Engineer: The target is a DUF2190 domain-containing protein from Pseudomonadota, possibly just one domain of it, and the binder is a nanobody.

Target sequence: MANPGFIKTYDAGAAITPYTIVKFTGTDFQVIPAAAVGDSLAGVTTEIASNSGERVDVVHSGCAYVQAGGTIAAGDPITTNASGQAVKAAPASGANNNCIGRARQSAVSGDVFEVLLDFFTLQG

Starting nanobody: QVQLQESGGGLVQAGGSLRLSCAASGRTSSNFWMGWFRQAPGKEREFVTAIHMKYGLRNYADSVKGRFTISRDNAKNTAYLQMNSLKPEDTAVYYCAGRERLPEFTADEVEYWGQGTQVTVSS

Predicted complex (target, then binder):
């Protein structure tokens, strides 16, 4: 029941699985899977897997489905693990986690679940 | 052309379990999603669950989460729906559904339907 707002098309700088959190690479209009909580998070890809060099759609706003890389509770702030999968942000004291938004539903690893996209930085 | 062959279903007491299977023939895409919708008498078909056949990503309707588990055997092009802790409100015709893309479908967006199997949960 996702209701995406703003979607833009990018060049995939690497292979990207469905519903993956992606980051800007520094090359104009290019994204790859996010890998660290400090990455410049662009949004979440759609249901379509992309190979390196293909076009990929990225959801920037609204509600988007994202693949879980761990246990999620509704309301959790969402950041990335090393594979572009959603995990609960739990920054250490004084550390920053860039977040794509908050979970609208619970999930376990391998589930696809809804996030309300609202980019913010969470400091421990 | 994809054809969906369903099996399973039947009558079970509340609290019981059933397992449904759906096998796809003719599938060639790496972006194929399989799952189930259900339709109770007098109601619209509603989404139950779906799984990505290659990556195993799963989506569940809120009403079945925690009770139903979808899985797949990609080598056999087969999805399985384990239904536990069944309730009378789970009574419906369950339709296997397939689509080359979307993990969540409205019934209007489904490309391939099975013929349906009755699940009846008695109180």
């Amino acid at each position: 029941m996702a209701n995406p707002g703003f979607i833009k098309t990018y060049d995939a700088g690497a292979a990207i699985t469905p519903y993956t959190i992606v980051k800007f690479t520094g090359t104009d209009f290019q994204v790859i899977p996010a890998a660290a909580v400090g990455d410049s998070l662009a949004g979440v890809t759609t249901e379509i897997a992309s190979n390196s060099g293909e076009r990929v759609d990225v959801v920037h706003s609204g509600c988007a489905y994202v693949q879980a890389g761990g246990t999620i509770a509704a309301g959790d702030p969402i950041t990335t693990n090393a594979s572009g999968q959603a995990v609960k942000a739990a920054p250490a004291s004084g550390a920053n986690n860039n977040c794509i938004g908050r979970a609208r539903q619970s999930a376990v690893s391998g589930d696809v679940f809804e996030v309300l996209l609202d980019f913010f930085t969470l400091q421990g | 052309q994809v054809q969906l062959q369903e099996s399973g279903g039947g009558l079970v007491q509340a609290g019981g379990s059933l397992r449904l299977s759906c096998a796809a023939s003719g599938r060639t895409s790496s972006n194929f999603w399989m799952g189930w919708f259900r339709q109770a008498p007098g109601k619209e078909r509603e989404f139950v669950t779906a799984i990505h056949m290659k990556y195993g990503l799963r989506n569940y309707a809120d009403s079945v989460k925690g009770r139903f588990t979808i899985s797949r055997d990609n080598a056999k092009n087969t999805a399985y729906l384990q239904m536990n802790s069944l309730k009378p409100e789970d009574t419906a015709v369950y339709y296997c559904a397939g689509r080359e893309r979307l993990p969540e479908f409205t019934a209007d967006e489904v490309e391939y339907w099975g013929q349906g199997t009755q699940v009846t949960v008695s109180s």

Where is the site?

Analyst: It spans the target's strand residues Tyr65, Gln67 and Gly110 to Val112, plus Met1 and loop residues Thr17 to Tyr19, Glu47 to Ala49 and Gln105 to Ser109. Numbering is sequential along each chain, with no antibody scheme. All structures and effects on binding here are computed, not measured.

Engineer: Suppose the starting nanobody carries N59S/P103L, in CDR2 and CDR3. Would it be a poorer binder?

Analyst: No, it is predicted to be about as good. Asn59 only grazes target Tyr65 and Val112, so serine probably has little to lose. Leu103 sits more loosely against target Glu47 than proline does. The starting design remains the running best.

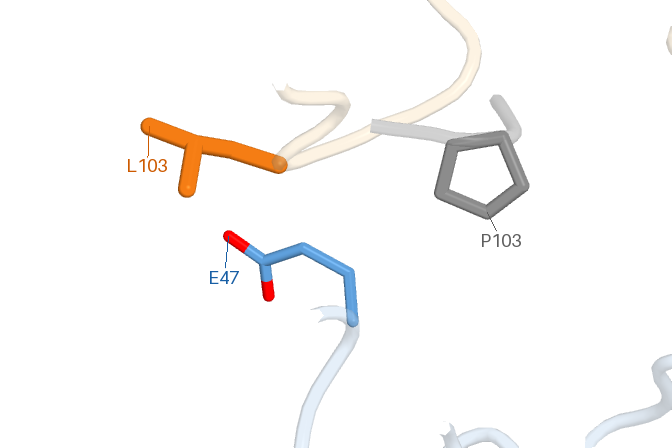
P103L beside target Glu47, with the old side chain gray, the new one orange and target residues blue. Only one of the repeated predictions is pictured each time, with dashes for its possible hydrogen bonds; only those that persist from model to model count as bonds in the text.

Engineer: Rate L57G/L102M, in CDR2 and CDR3: helps, hurts, or neutral?

Analyst: It hurts predicted binding badly, and no reliable pose emerges. Leu57 ordinarily rests against target Pro18, Gln67 and Val112, and Leu102 against target Glu47. Glycine may leave a hole in that packing, though the methionine could also contribute.

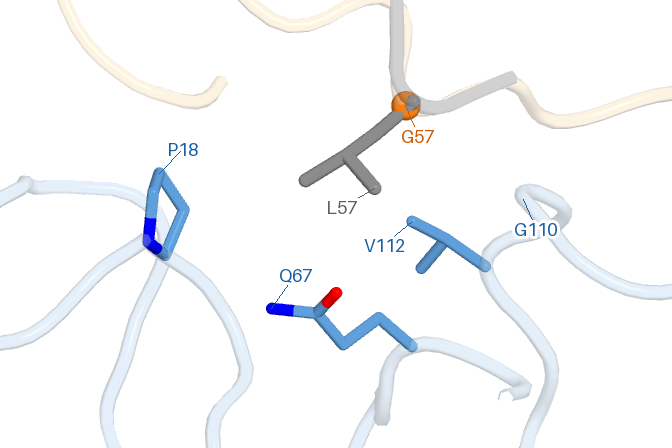
L57G with target Pro18, Gln67, Gly110 and Val112.

Engineer: Which way does R99G/P103G/T106L, all in CDR3, shift affinity?

Analyst: Sharply upward, by prediction. Gly103 trades proline's contact with target Glu47 for a backbone hydrogen bond to target Tyr19. Leu106 reaches target Met1, where threonine has no steady contact, while position 99 has none before or after. Binder Arg101 also gains a salt bridge to target Glu47, although binder Glu104 now lies near that same negative charge. The glycines may let the loop settle differently, but no change is isolated. This becomes the running best.

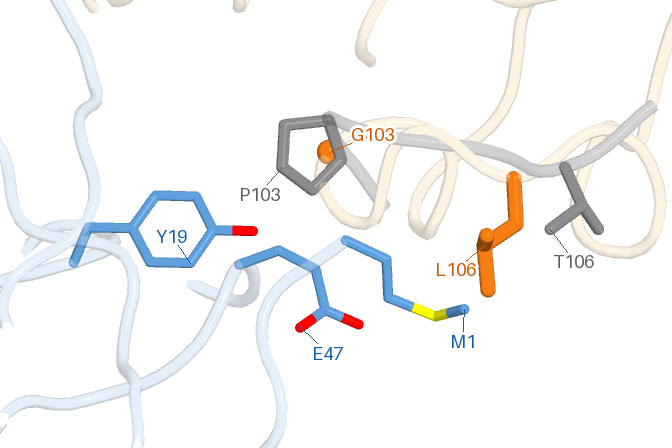
P103G and T106L with target Met1, Tyr19 and Glu47.

Engineer: With Y55V/N59W in CDR2, would it be a poorer binder?

Analyst: Yes, far poorer in the prediction, with no dependable pose. Tyr55 lies across target Thr17, Pro18 and Ala49, a span valine is probably too short to cover. Tryptophan also adds bulk where Asn59 only brushes the target.

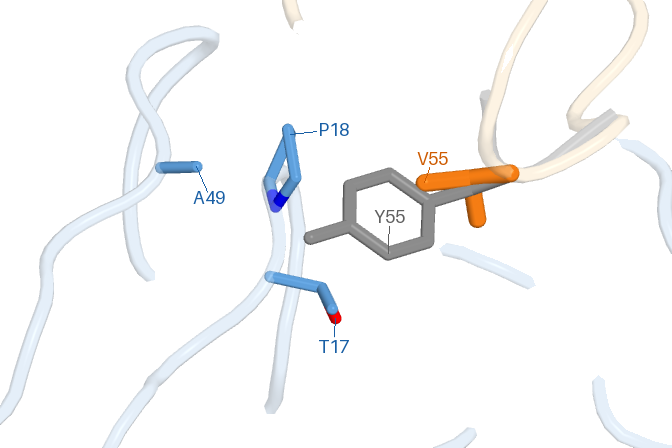
Y55V with target Thr17, Pro18 and Ala49.

Engineer: How do you rate N31L/H52Q/L106V, one change in each CDR?

Analyst: It is expected to hurt greatly, and the binder cannot be placed with confidence. In CDR1, Asn31 touches target Ile48 and Ala49 and hydrogen-bonds to the latter's backbone, which a leucine side chain cannot do. That is a plausible cause, but His52, near target Pro18, and Leu106, against target Met1, change too.

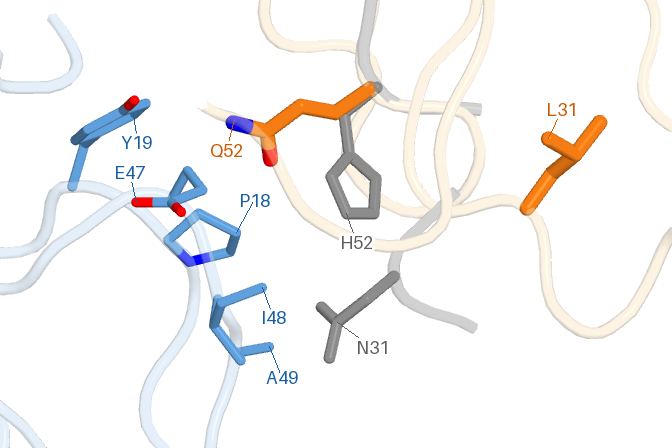
N31L and H52Q with target Pro18, Tyr19 and Glu47 to Ala49.

Engineer: Predict the direction of affinity for G56Y/G103S, in CDR2 and CDR3.

Analyst: Downward; it likely drops a long way. Tyr56 only skims target Gly110, as glycine does. Ser103 leans on target Glu47 and loses the backbone hydrogen bond to target Tyr19. Either position may need glycine's backbone freedom, and a new contact between binder Asn59 and target Val112 does not compensate.

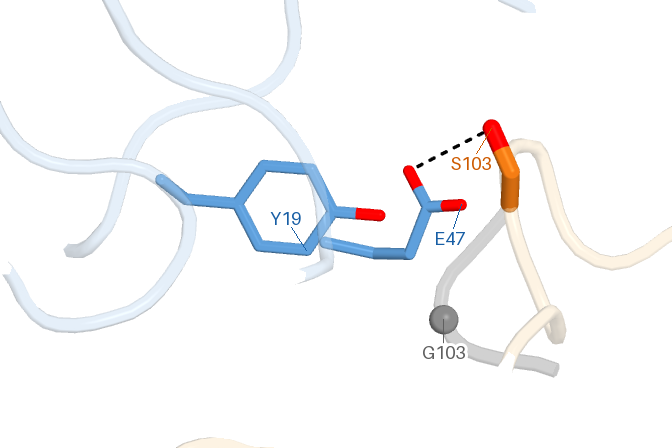
G103S with target Tyr19 and Glu47.

Engineer: Suppose CDR2 carries G56A/L57W. Would binding be poorer?

Analyst: Yes, much poorer as modelled, and the pose is uncertain. Tryptophan may be too large for Leu57's place against target Pro18 and Gln67. Alanine could also strain the loop where Gly56 passes target Gly110.

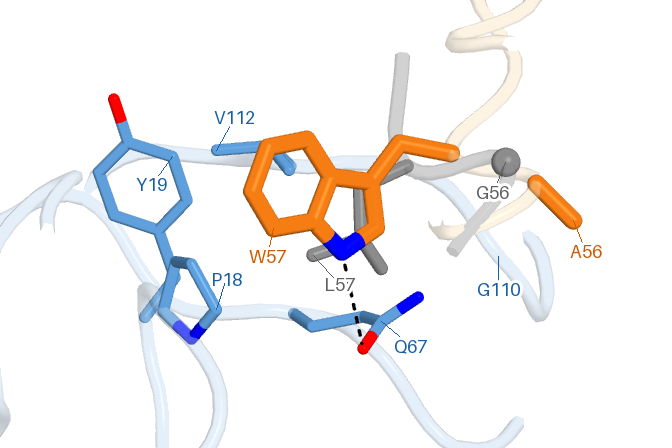
L57W and G56A with target Pro18, Tyr19, Gln67, Gly110 and Val112.

Engineer: Does G56Y/L57F, at the same positions, help, hurt, or do neither?

Analyst: It hurts severely in the prediction, again without a trustworthy pose. Two rings replace a glycine and a leucine beside target Gly110, Pro18 and Gln67. Crowding is a reasonable inference, though the pair cannot be separated.

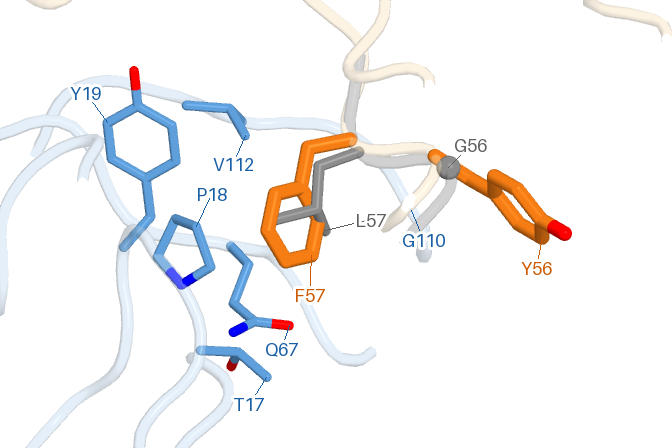
L57F and G56Y with target Thr17 to Tyr19, Gln67, Gly110 and Val112.

Engineer: Where does affinity go with Y55F/G103P/E104D, in CDR2 and CDR3?

Analyst: Steeply down, by computation, with no convincing pose. Phe55 removes the hydroxyl from the ring covering target Thr17, Pro18 and Ala49. Proline restricts the backbone where Gly103 bonds to target Tyr19. Glu104 also hydrogen-bonds to that tyrosine, and aspartate shortens its reach while keeping the negative charge. Any of these could matter.

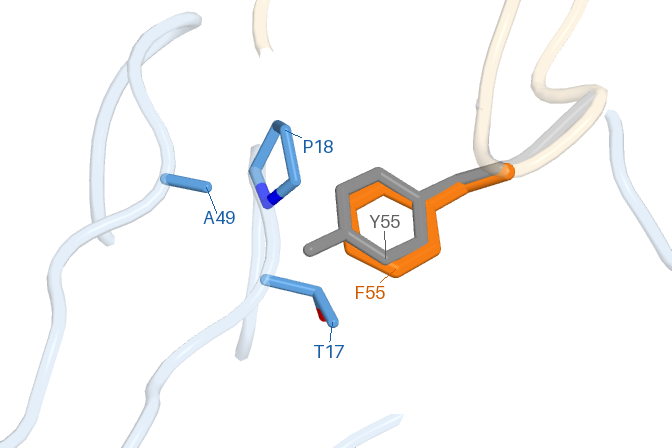
Y55F with target Thr17, Pro18 and Ala49.

Engineer: Suppose R58F/E104Q is present, in CDR2 and CDR3. Would this be a poorer binder?

Analyst: No, a better one is predicted. Gln104 hydrogen-bonds to target Glu47, where glutamate puts like charges together. Phe58 keeps the backbone hydrogen bonds to target Gly110 and Val112 and lies against target Asp111, but loses arginine's salt bridge there and its bond to the backbone of target Ser109. Binder Phe105 gains contact with target Tyr19, while binder Arg101 loses its salt bridge. Relief of repulsion plausibly outweighs the losses, and both changes enter the running best.

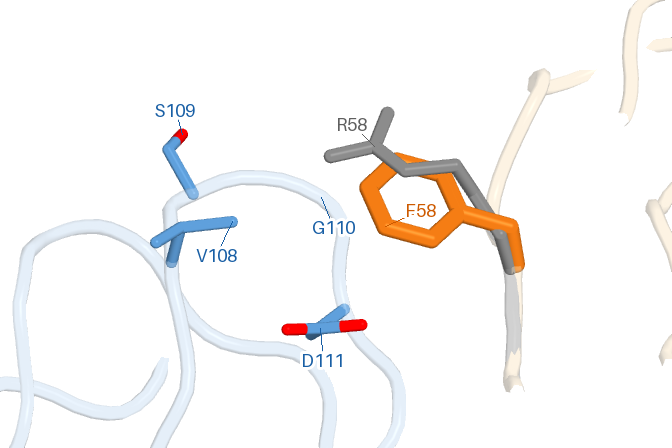
R58F with target Val108 to Asp111.

Engineer: Rate N31Q/L57F/L106I, one change per CDR.

Analyst: It hurts modelled binding heavily. Gln31 keeps the bond to the backbone of target Ala49 but leaves target Ile48. Phe57 still meets target Pro18 and Gln67 but loses the target's Gly110 and Val112, which leucine reaches in the running best. Ile106 stays on target Met1, so suspicion falls more on the other two.

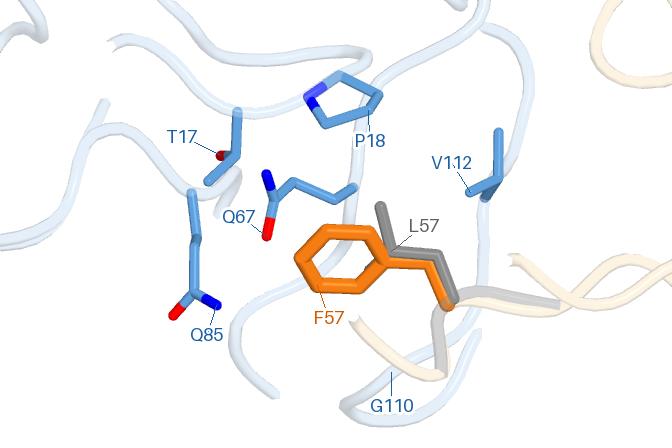
L57F with target Thr17, Pro18, Gln67, Gln85, Gly110 and Val112.

Engineer: Predict the shift in affinity from L57A/G103D, in CDR2 and CDR3.

Analyst: Downward; a large drop is likely, and no pose is well supported. Alanine removes most of the side chain lying between target Pro18, Gln67, Gly110 and Val112. Asp103 may disturb the backbone bond to target Tyr19, and brings negative charge toward target Glu47.

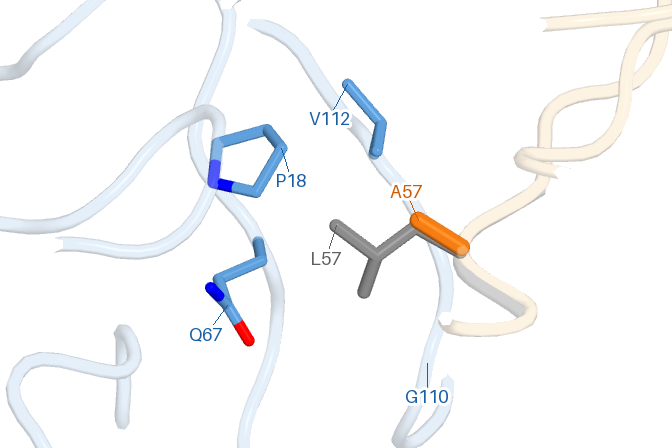
L57A with target Pro18, Gln67, Gly110 and Val112.

Engineer: Would F105L/L106F, in CDR3, make it a poorer binder?

Analyst: Yes, far poorer by prediction, with the binder's placement unresolved. Phe105 nestles among target Tyr19, Tyr65 and Val112, and Leu106 meets target Met1. The swap stays hydrophobic, which suggests that shape matters too.

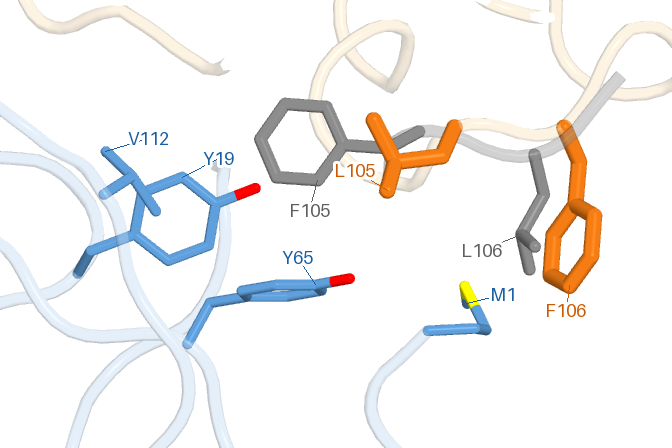
F105L and L106F with target Met1, Tyr19, Tyr65 and Val112.

Engineer: Rate F58R/L106V, in CDR2 and CDR3: helps, hurts, or neutral?

Analyst: It is predicted to help. Arg58 restores the salt bridge to target Asp111 and the bond to the backbone of target Ser109. Val106 keeps the contact with target Met1, and the binder's framework Lys65 gains a hydrogen bond to target Ser106. This becomes the running best. In hindsight, Gln104 probably drives the gain from R58F/E104Q, and valine is an unlikely culprit in N31L/H52Q/L106V.

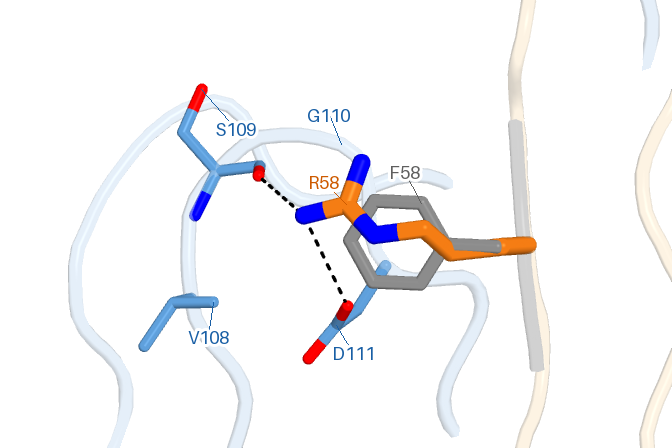
F58R with target Val108 to Asp111.

Engineer: Which way does H52S/V106M, in CDR2 and CDR3, move affinity?

Analyst: Neither way; it likely stays about the same. Ser52 gives up histidine's faint contacts with target Pro18 and Glu47, and Met106 only grazes target Met1. Binder Asn31 loses packing against target Ala49, but binder Leu57 gains target Gly110 and binder Asn59 bonds to the backbone of target Val112. These shifts may cancel. The running best stands.

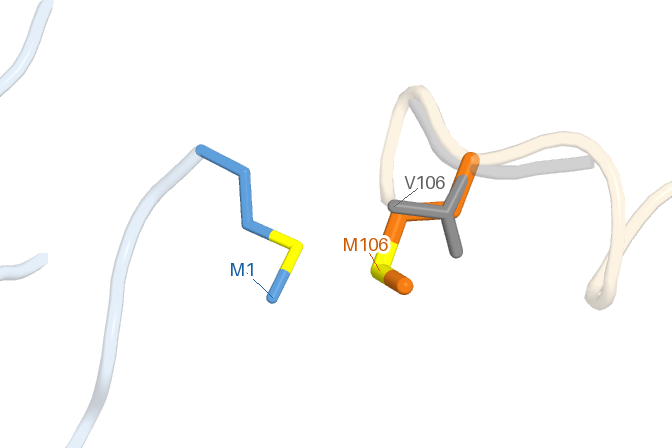
V106M with target Met1.

Engineer: Suppose it carries Y55F/N59I/E100Q, in CDR2 and CDR3. Would binding be poorer?

Analyst: Yes, it is computed to be much poorer. Phe55 keeps tyrosine's contacts and Ile59 settles against target Val112, while Gln100 loosens glutamate's contact with target Ile48. Binder Phe105 leaves target Val112 and binder Lys65 loses a bond to target Ser106, but binder Arg101 regains its salt bridge. These mixed shifts do not clearly explain so large a drop.

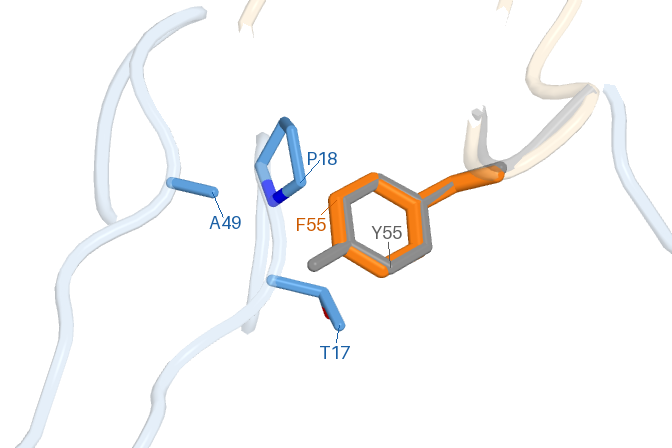
Y55F with target Thr17, Pro18 and Ala49.

Engineer: How does Y55L/F105Y rate, in CDR2 and CDR3?

Analyst: It hurts predicted binding greatly. Leu55 keeps target Thr17 and Pro18 but misses Ala49. Tyr105 keeps target Tyr65 but loses Tyr19 and Val112, perhaps because its hydroxyl fits poorly there. Binder Asn31 also loses its bond to target Ala49, and the contacts gained elsewhere appear not to compensate.

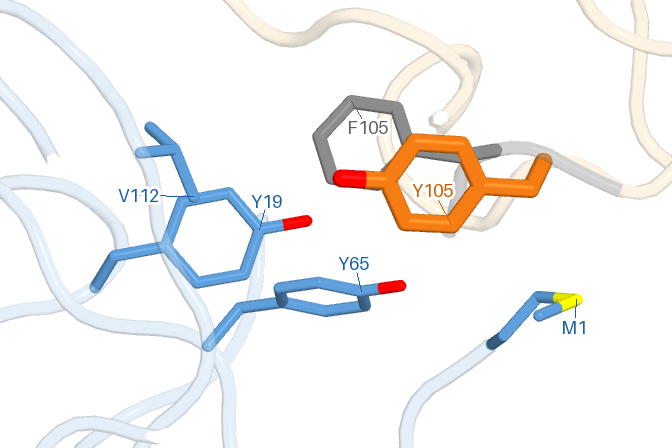
F105Y with target Met1, Tyr19, Tyr65 and Val112.

Engineer: Which design is best overall?

Analyst: The one carrying R99G/P103G/E104Q/T106V relative to the start, all in CDR3. It is predicted to bind far better than the starting nanobody, with a confidently modelled interface.

Final sequence: QVQLQESGGGLVQAGGSLRLSCAASGRTSSNFWMGWFRQAPGKEREFVTAIHMKYGLRNYADSVKGRFTISRDNAKNTAYLQMNSLKPEDTAVYYCAGGERLGQFVADEVEYWGQGTQVTVSS

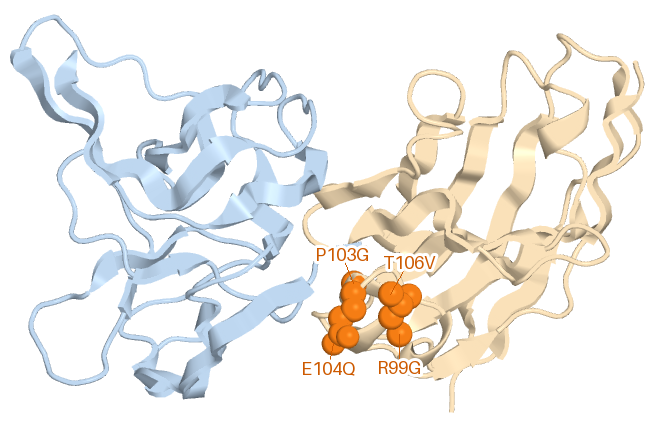
The final complex, with the target pale blue, the binder pale orange and side chains that differ from the start as orange spheres.

Engineer: What does this target want from a binder?

Analyst: In CDR2, the predictions favor Tyr55 across target Thr17, Pro18 and Ala49, glycine at 56, and a medium-sized leucine at 57 against target Pro18 and Gln67. Arg58 pairs its backbone with target Gly110 and Val112 and its charge with target Asp111. In CDR1, Asn31 bonds to the backbone of target Ala49 and Trp33 meets target Tyr19 and Glu47, while framework Lys65 bonds to target Ser106.

In CDR3, they favor Gly103 bonding to target Tyr19, neutral, polar Gln104 beside target Glu47, and Phe105 among target Tyr19, Tyr65 and Val112. Gly99 accompanies these, and Glu100 rests on target Ile48. Position 106 accepts valine, leucine or methionine near target Met1, and position 52 tolerates serine.

Since every step combines changes, single-position preferences remain inferences. With that limit, the predictions favor avoiding negative charge at 104, side chains at 56 or 103, smaller or aromatic residues at 57, and replacements for Asn31, Tyr55 or Phe105.